Nanobody mutations against a Leucobacter insecticola toxin

The binder covers a stretch of beta strands on a Leucobacter insecticola toxin, where exposed backbone and hydrophobic side chains lie beside arginines and acidic loops. The target sequence may represent just one domain of the toxin. Every structure and binding effect described here is computed, not measured.

Target: MSPELHPSARKHYRRDRLDDEAVRYAATHIFNSRPLDDEDDPRRWLMVGSDPAGRLLELVMLIFDDGYEIIIHAMKARPQFIEEL

Starting nanobody: QVQLQESGGGLVQPGGSLRLSCAASGFKSRDYFMGWFRQAPGKEREFVAASFAAIGFTNYADSVKGRFTISTDNAKNTVYLQMNSLNSGDTAVYYCAASRRFSIFARSVSDFSYWGQGTQVTVSS

Co-folded model of the target and the binder:
């Protein structure tokens, strides 16, 4: 089951030539992740995954204690960020 | 503070089964990359299995695939390793491990920051 997409995740779609399919695919093909904060519920997670065309995408996902997952940010991964993972 | 405590080790006959438990405290195990490692006498600590429950990821060493299953009980904040079809090569001290960072490539001792004290599993006829 793919995570849900919050409308805020779509704000970079035109610039980065993304769509819901690419973002959902990347969310199921995650290579790396780390938390963005120390909050207990929900925690924000920075994730890097690949879309069907092989592009690396930077995603931010909220993961709730009850297992609810929603993507709130998606864009093409920045080179310097990828090196820091 | 992060703590991990393993239990469930013991003596078992070849072909038998055993379930190890790793009780976590100071963090939610669902939010961490959780792993099991083992160390036989005179050998290096080696990867057995890992999971990142938040996204449903699991990974297994080739030597245990199909025989071992990692799982979680979020209500008890506990990670399990179900071990079936045990053989003498599985005799080792088993360690639970945890990391705040997840990578699908993470299989090394250095990829994990937190460790339990270990529980002995002995397979003998």
């Amino acid at each position: 089951m793919s995570p849900e997409l919050h409308p805020s995740a779509r704000k970079h779609y035109r610039r980065d030539r993304l769509d819901d399919e690419a973002v959902r695919y990347a969310a199921t093909h995650i290579f790396n992740s780390r938390p963005l904060d120390d909050e207990d519920d929900p925690r924000r997670w920075l994730m890097v995954g690949s879309d069907p065309a092989g592009r690396l995408l930077e995603l931010v996902m909220l993961i709730f204690d009850d297992g609810y997952e929603i993507i709130i940010h998606a864009m093409k991964a920045r080179p310097q960020f990828i090196e820091e993972l | 503070q992060v703590q991990l405590q393993e239990s469930g080790g013991g003596l078992v006959q070849p072909g038998g089964s055993l379930r190890l438990s790793c009780a976590a405290s100071g963090f939610k195990s669902r939010d961490y990359f959780m792993g099991w490692f083992r160390q036989a006498p005179g050998k290096e600590r080696e990867f057995v299995a890992a999971s990142f429950a938040a996204i449903g990821f699991t990974n297994y060493a080739d030597s245990v695939k199909g025989r071992f299953t990692i799982s979680t009980d979020n209500a008890k904040n506990t990670v399990y390793l179900q071990m079936n079809s045990l053989n003498s090569g599985d005799t080792a001290v088993y360690y639970c491990a945890a990391s705040r960072r997840f990578s699908i490539f993470a299989r090394s001792v250095s990829d994990f920051s937190y460790w339990g004290q270990g529980t002995q599993v002995t397979v003998s006829s």

Residues are numbered sequentially along each chain, not by an antibody scheme. At the start, the binder's CDR1 loop pairs K28 and R30 with target D65, and D31 with target R43. In CDR2, F52 rests on target W45, and I55 on target I30 and M47. CDR3 runs along the target strand from F31 to P35. Each trial mutates the template, meaning the best design so far, and is compared with it.

Trial 1. Q: What does F52S/R100V/F102L do to the starting design? A: Predicted affinity falls, and the template stays. In the template, F52 lies against target W45, R100 reaches target P35 and D38, and F102 covers target I30, N32 and S33. The mutations remove aromatic rings and a positive charge together. The variant cannot be placed reliably on the target, and no single mutation can be blamed.

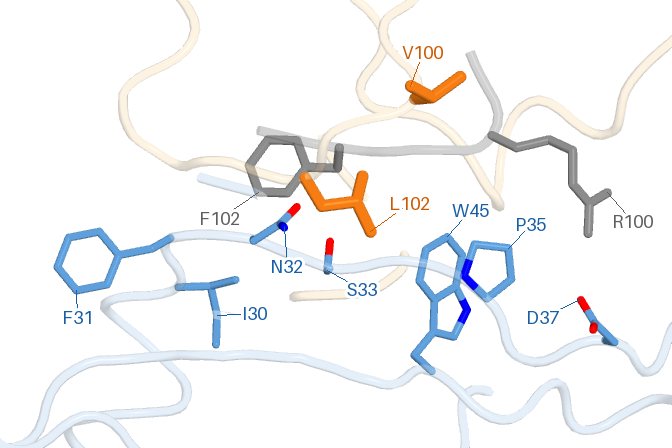
F102L and R100V near target I30, F31, N32, S33 and P35, with old side chains in gray, new ones in orange and target residues in blue. Throughout, dashed lines are the polar contacts of just the one model drawn; the discussion ignores those that don't recur across predictions.

Trial 2. Q: How does R30G/R100D/F102H fare? A: It lowers predicted affinity and is dropped. Glycine cannot reproduce the salt bridge from binder R30 to target D65, aspartate reverses the charge that paired with target D38, and histidine makes the ring at 102 more polar. Any of these could matter, but the modelled complex is too uncertain to show new contacts.

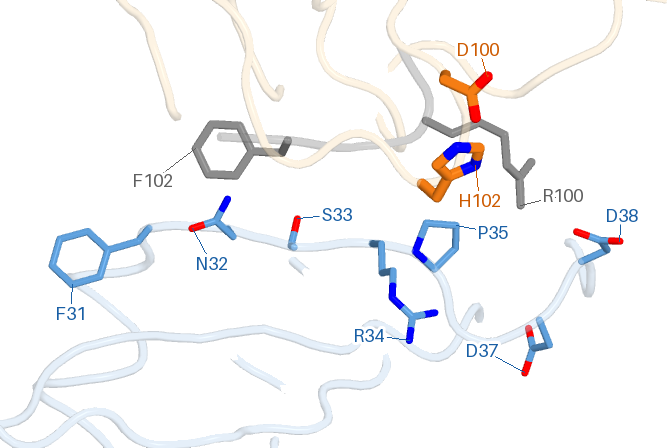
F102H and R100D, overlaid on the template's pose, near target N32, S33, P35 and D38.

Trial 3. Q: What happens with K28H in CDR1? A: Predicted affinity is about level, so K28 stays. Histidine replaces the salt bridge to target D65 with a hydrogen bond and also touches target R43. Elsewhere, binder F52 gains contact with target M47 while binder D31 loses its close fit against R43. These exchanges appear to balance out.

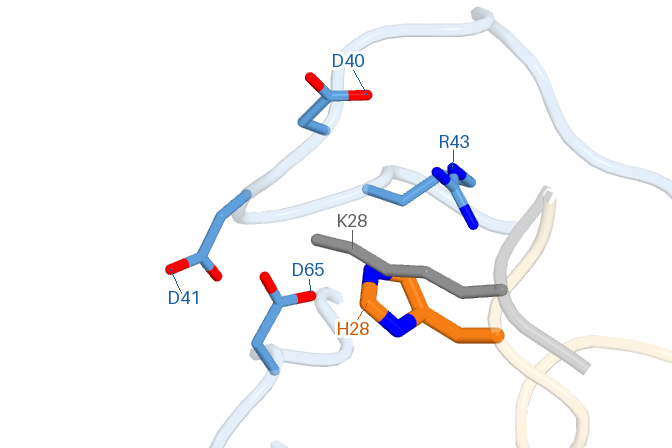
K28H beside target D40, D41, R43 and D65.

Trial 4. Q: What is the effect of F102N alone? A: The result is a fall in predicted affinity, and the template is unchanged. F102 lies across target I30, N32 and S33 and forms a backbone hydrogen bond with S33. With asparagine, no dependable binding position emerges. Since asparagine has the same backbone groups, the likely loss is the large ring, which may hold CDR3 against the strand.

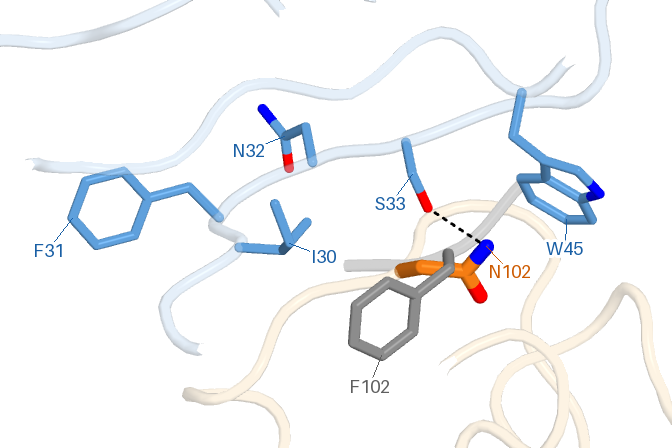
F102N with target I30, F31, N32, S33 and W45.

Trial 5. Q: What comes of A54L in CDR2? A: Predicted affinity rises sharply, and this variant becomes the template. Alanine only grazes target I63 and E69, whereas leucine reaches far enough to nestle against target W45 and I63. It probably fills space that alanine leaves empty, shielding a hydrophobic patch from water.

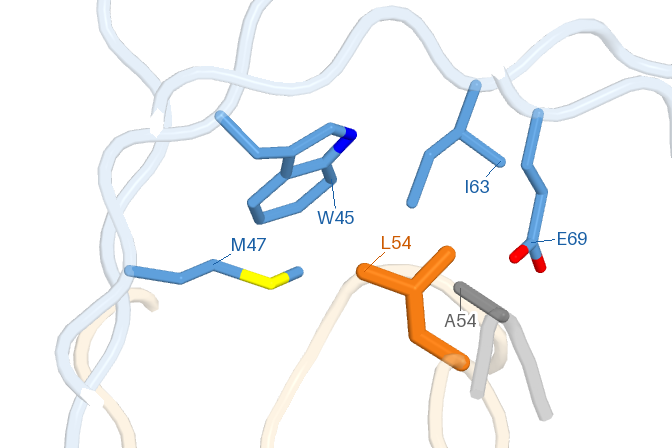
A54L among target W45, M47, I63 and E69.

Trial 6. Q: How does the template respond to D31L in CDR1? A: Its predicted affinity falls, so D31 is kept. The aspartate forms a salt bridge with target R43 and touches target W45. Leucine contacts W45 and target I63 but cannot pair with the arginine, and the binder moves. Binder R30 switches from target D65 to E69, and binder L54 leaves W45. New contacts, including binder Y32 against W45, seem not to repay these losses.

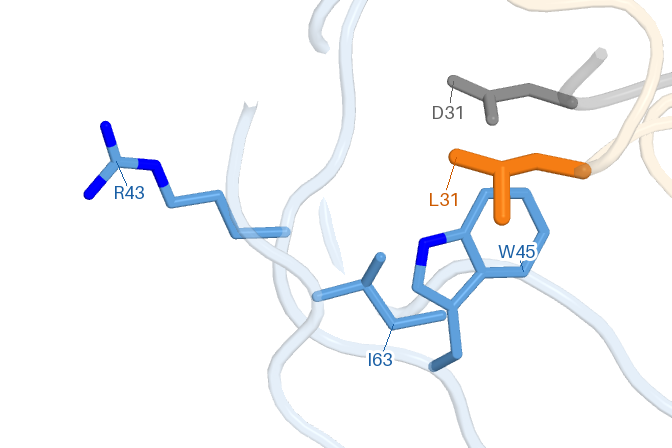
D31L next to target R43, W45 and I63.

Trial 7. Q: And D31E at the same position? A: Predicted affinity falls here too, and the mutation is discarded. Glutamate keeps both the salt bridge to target R43 and the contact with target W45, and binder L54 gains target M47. However, binder R30 again trades target D65 for E69. The longer side chain may disturb the register of CDR1, suggesting that length matters as well as charge.

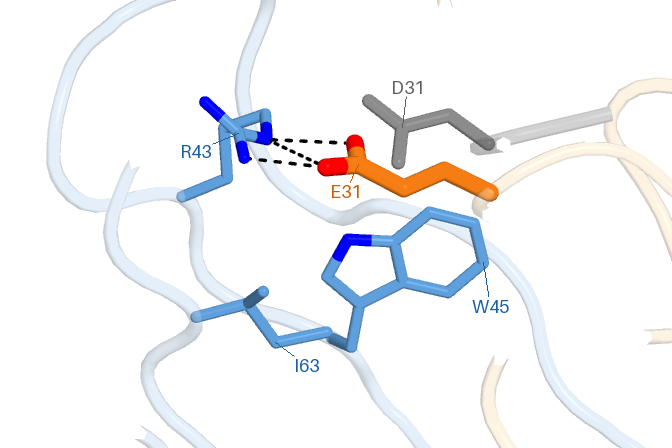
D31E alongside target R43, W45 and I63.

Trial 8. Q: What does L54K do in CDR2? A: It brings predicted affinity down, and leucine stays. Lysine gives up the hydrophobic contacts with target W45 and I63 to form a salt bridge with target E69. The binder settles differently, breaking the salt bridges of its K28, R30 and D31, and bringing D31 near the like charge of E69. The new ion pair appears to be a poor trade.

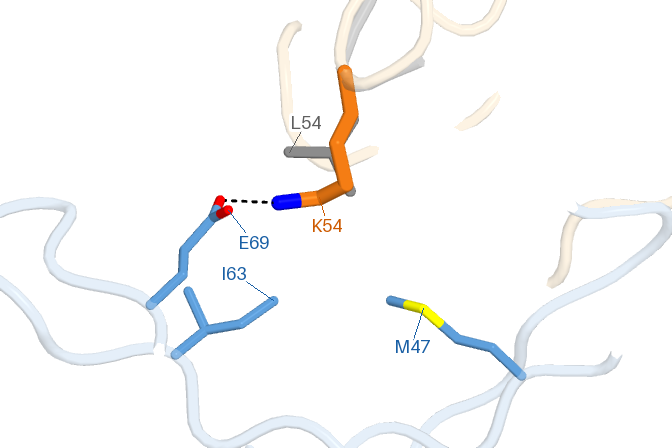
L54K near target M47, I63 and E69, with the earlier binder overlaid on the new pose.

Trial 9. Q: What follows from D31N? A: A fall in predicted affinity follows, leaving the template as it is. Asparagine is nearly the size of aspartate and still touches target W45, but it is neutral and loses the salt bridge to target R43. With no other contact changes evident, this is the cleanest sign that the charge contributes.

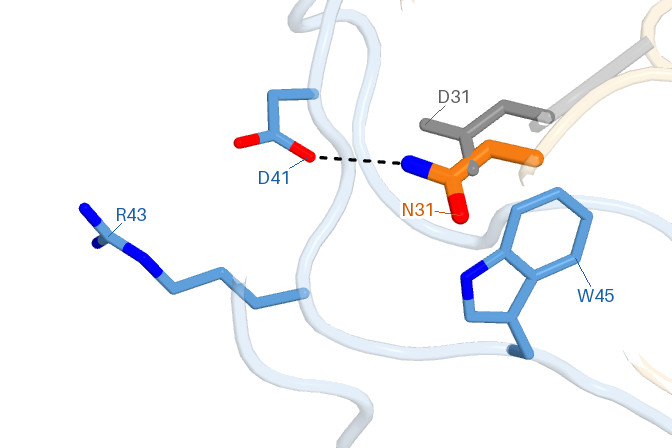
D31N beside target D41, R43 and W45.

Trial 10. Q: What is the outcome of R30F/I55L/R101K, spread across the CDR loops? A: Predicted affinity falls, and none is carried forward. F30 merely brushes target I63 in place of the salt bridge to target D65. L55 keeps target I30 and adds M47. K101 still lies against target R34 but lacks the arginine's hydrogen bonds to the backbone of target E84 and L85. The lost polar contacts are plausible causes, though their effects cannot be separated.

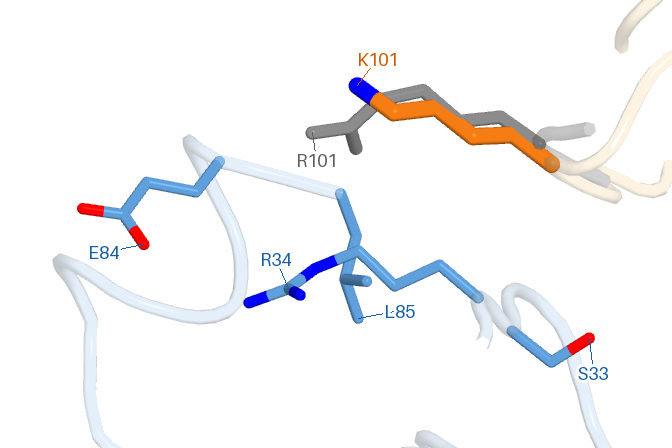
R101K with target S33, R34, E84 and L85.

Trial 11. Q: What does I104M do in CDR3? A: It leaves predicted affinity essentially unchanged, and I104 remains. Both residues rest against target F31 and form a backbone hydrogen bond with it. The position seems to accept either a branched or a flexible hydrophobic side chain.

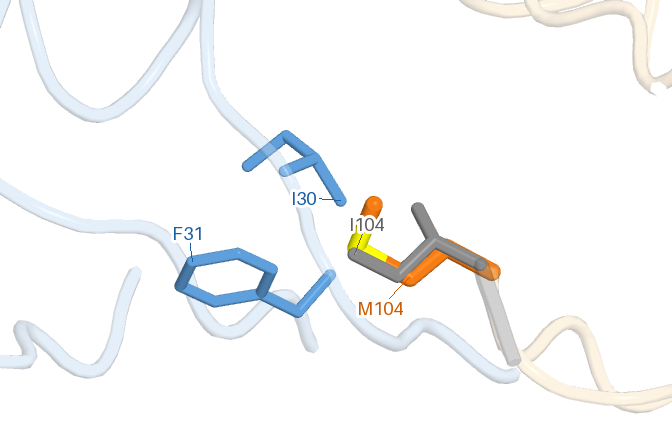
I104M by target I30 and F31.

Trial 12. Q: How does R30K/L54Q/S103E turn out? A: Predicted affinity falls steeply, and the template stands. Lysine shortens the binder's reach toward target D65, glutamine brings a polar group to target W45 and I63, and glutamate adds bulk and charge where serine skims target F31 and N32. Losing L54 is a reasonable suspect given trials 5 and 8, but the variant has no trustworthy placement and no mutation is isolated.

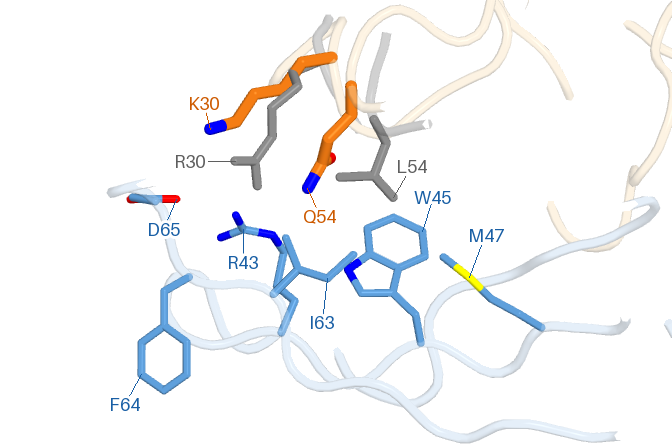
L54Q and R30K, superposed on the template's pose, near target W45, I63, F64 and D65.

Trial 13. Q: What happens with R100L in CDR3? A: There is little change in predicted affinity, so the template is kept. Leucine loses the salt bridge to target D38 and instead leans on target P35. Binder K28 meanwhile gains contact with target D40, including a hydrogen bond to its backbone. The D38 salt bridge therefore looks replaceable.

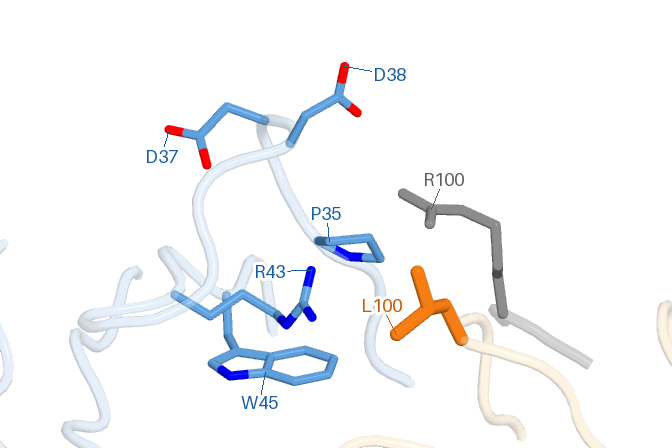
R100L near target P35, D37, D38, R43 and W45.

Trial 14. Q: What is the result of R30H? A: Predicted affinity goes down, and R30 stays. Histidine, shorter and mostly uncharged, loses the salt bridge to target D65 and only just reaches target E69. Binder K28 also loses its salt bridge with D65, and binder L54 parts from target W45. The arginine may help seat its neighbours as well as making its own contact.

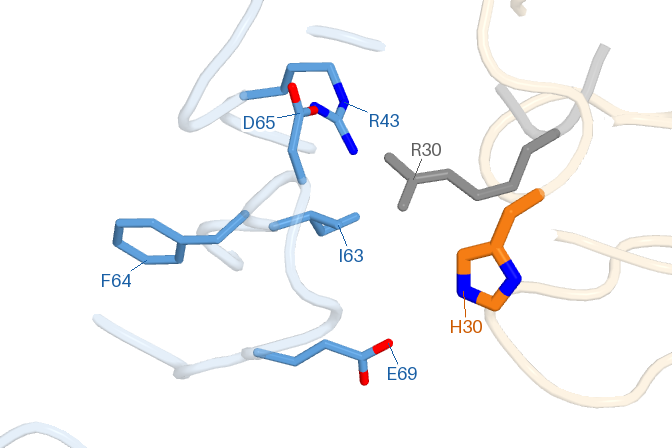
R30H among target R43, I63, F64, D65 and E69.

Trial 15. Q: How does K28Q compare with the template? A: Its predicted affinity falls by a large margin, and it is set aside. Lysine forms a salt bridge with target D65, while glutamine makes no lasting contact with the target. Histidine kept hold of D65 and was tolerated in trial 3, on the earlier template, so staying engaged with this acidic loop may matter more than a full positive charge.

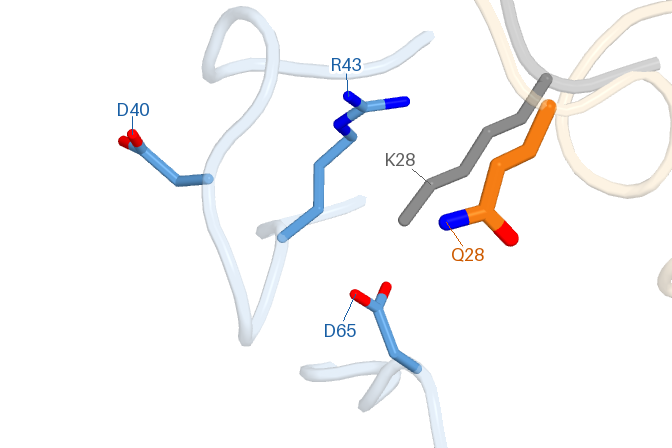
K28Q with target D40, R43 and D65.

Trial 16. Q: What does R100E do? A: Predicted affinity rises, making this the new template. Glutamate gives up the salt bridge to target D38 and lies against target P35. Binder K28 gains a salt bridge to target D40 and a hydrogen bond to its backbone. R100L made similar changes without that salt bridge, so the benefit may come indirectly through K28. The contacts at 100 do not explain it alone.

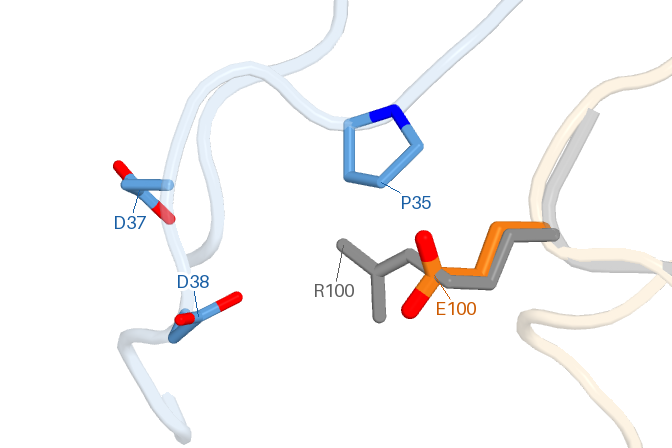
R100E beside target P35, D37 and D38.

Trial 17. Q: What comes of S29F/A53S/E100I? A: The combination raises predicted affinity and becomes the template. Binder positions 29 and 53 make no persistent target contact before or after. I100 keeps target P35 and adds W45, a suitable setting for a hydrophobic side chain. Binder K28 and D31 fit more closely against target D40 and R43, respectively. Against this, binder R30 loses its D65 salt bridge, and binder R101 and S103 lose hydrogen bonds to target E84 and N32. I100 may contribute, but the other mutations could act by shaping their loops, so the credit belongs to the set.

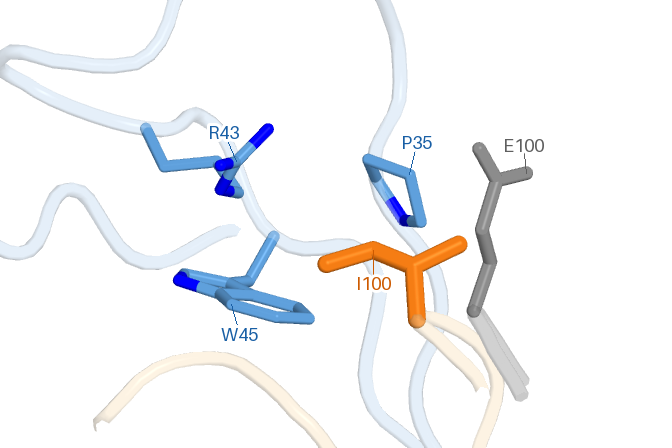
E100I with target P35, R43 and W45.

Trial 18. Q: How does K28N/I100W/F102S fare? A: Predicted affinity falls a long way, and the template is retained. Asparagine cannot form the salt bridges of binder K28 with target D40 and D65. Tryptophan puts much more bulk near target P35 and W45, and serine removes the ring lying on target F31 and N32. No convincing complex is predicted, so the share of each mutation is unknown.

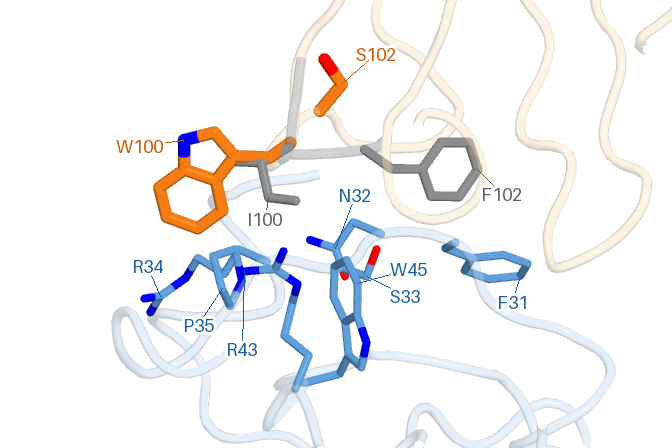
I100W and F102S, overlaid on the template's pose, near target F31, N32, P35 and W45.

The best design overall comes from trial 17 and carries S29F/A53S/A54L/R100I relative to the start. Its predicted affinity is far higher than the starting nanobody's, and its interface is modelled with confidence.

Final sequence: QVQLQESGGGLVQPGGSLRLSCAASGFKFRDYFMGWFRQAPGKEREFVAASFSLIGFTNYADSVKGRFTISTDNAKNTVYLQMNSLNSGDTAVYYCAASIRFSIFARSVSDFSYWGQGTQVTVSS

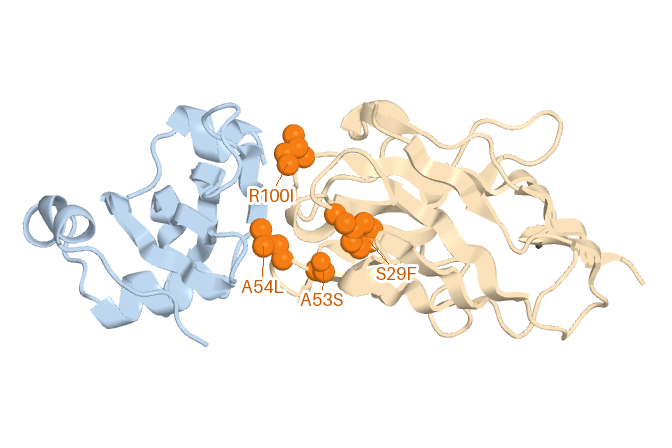
The whole final complex, with the target in pale blue, the binder in pale orange and side chains that differ from the start as orange spheres.

On this target, the predictions favor hydrophobic cover of the strands, with matched charges at the rim. Leucine at binder position 54, against target W45 and I63, gives the clearest gain, while alanine seems too small and lysine pulls away. CDR3 needs its backbone pairing with target F31 and S33, supported by phenylalanine at 102 and isoleucine or methionine at 104. Binder position 100 is more permissive: it contacts target P35 as glutamate, leucine or isoleucine, and need not pair with target D38.

In CDR1, the predictions favor lysine at 28 for target D40 and D65, and aspartate at 31 for target R43. Arginine is preferred at 30, although in the final design it hydrogen-bonds to the backbone of target F64 without a salt bridge to D65. The changes they argue against are a charged side chain at 54, a small polar one at 102, a longer or neutral one at 31, histidine at 30, and anything at 28 that lets go of the target's acidic loops.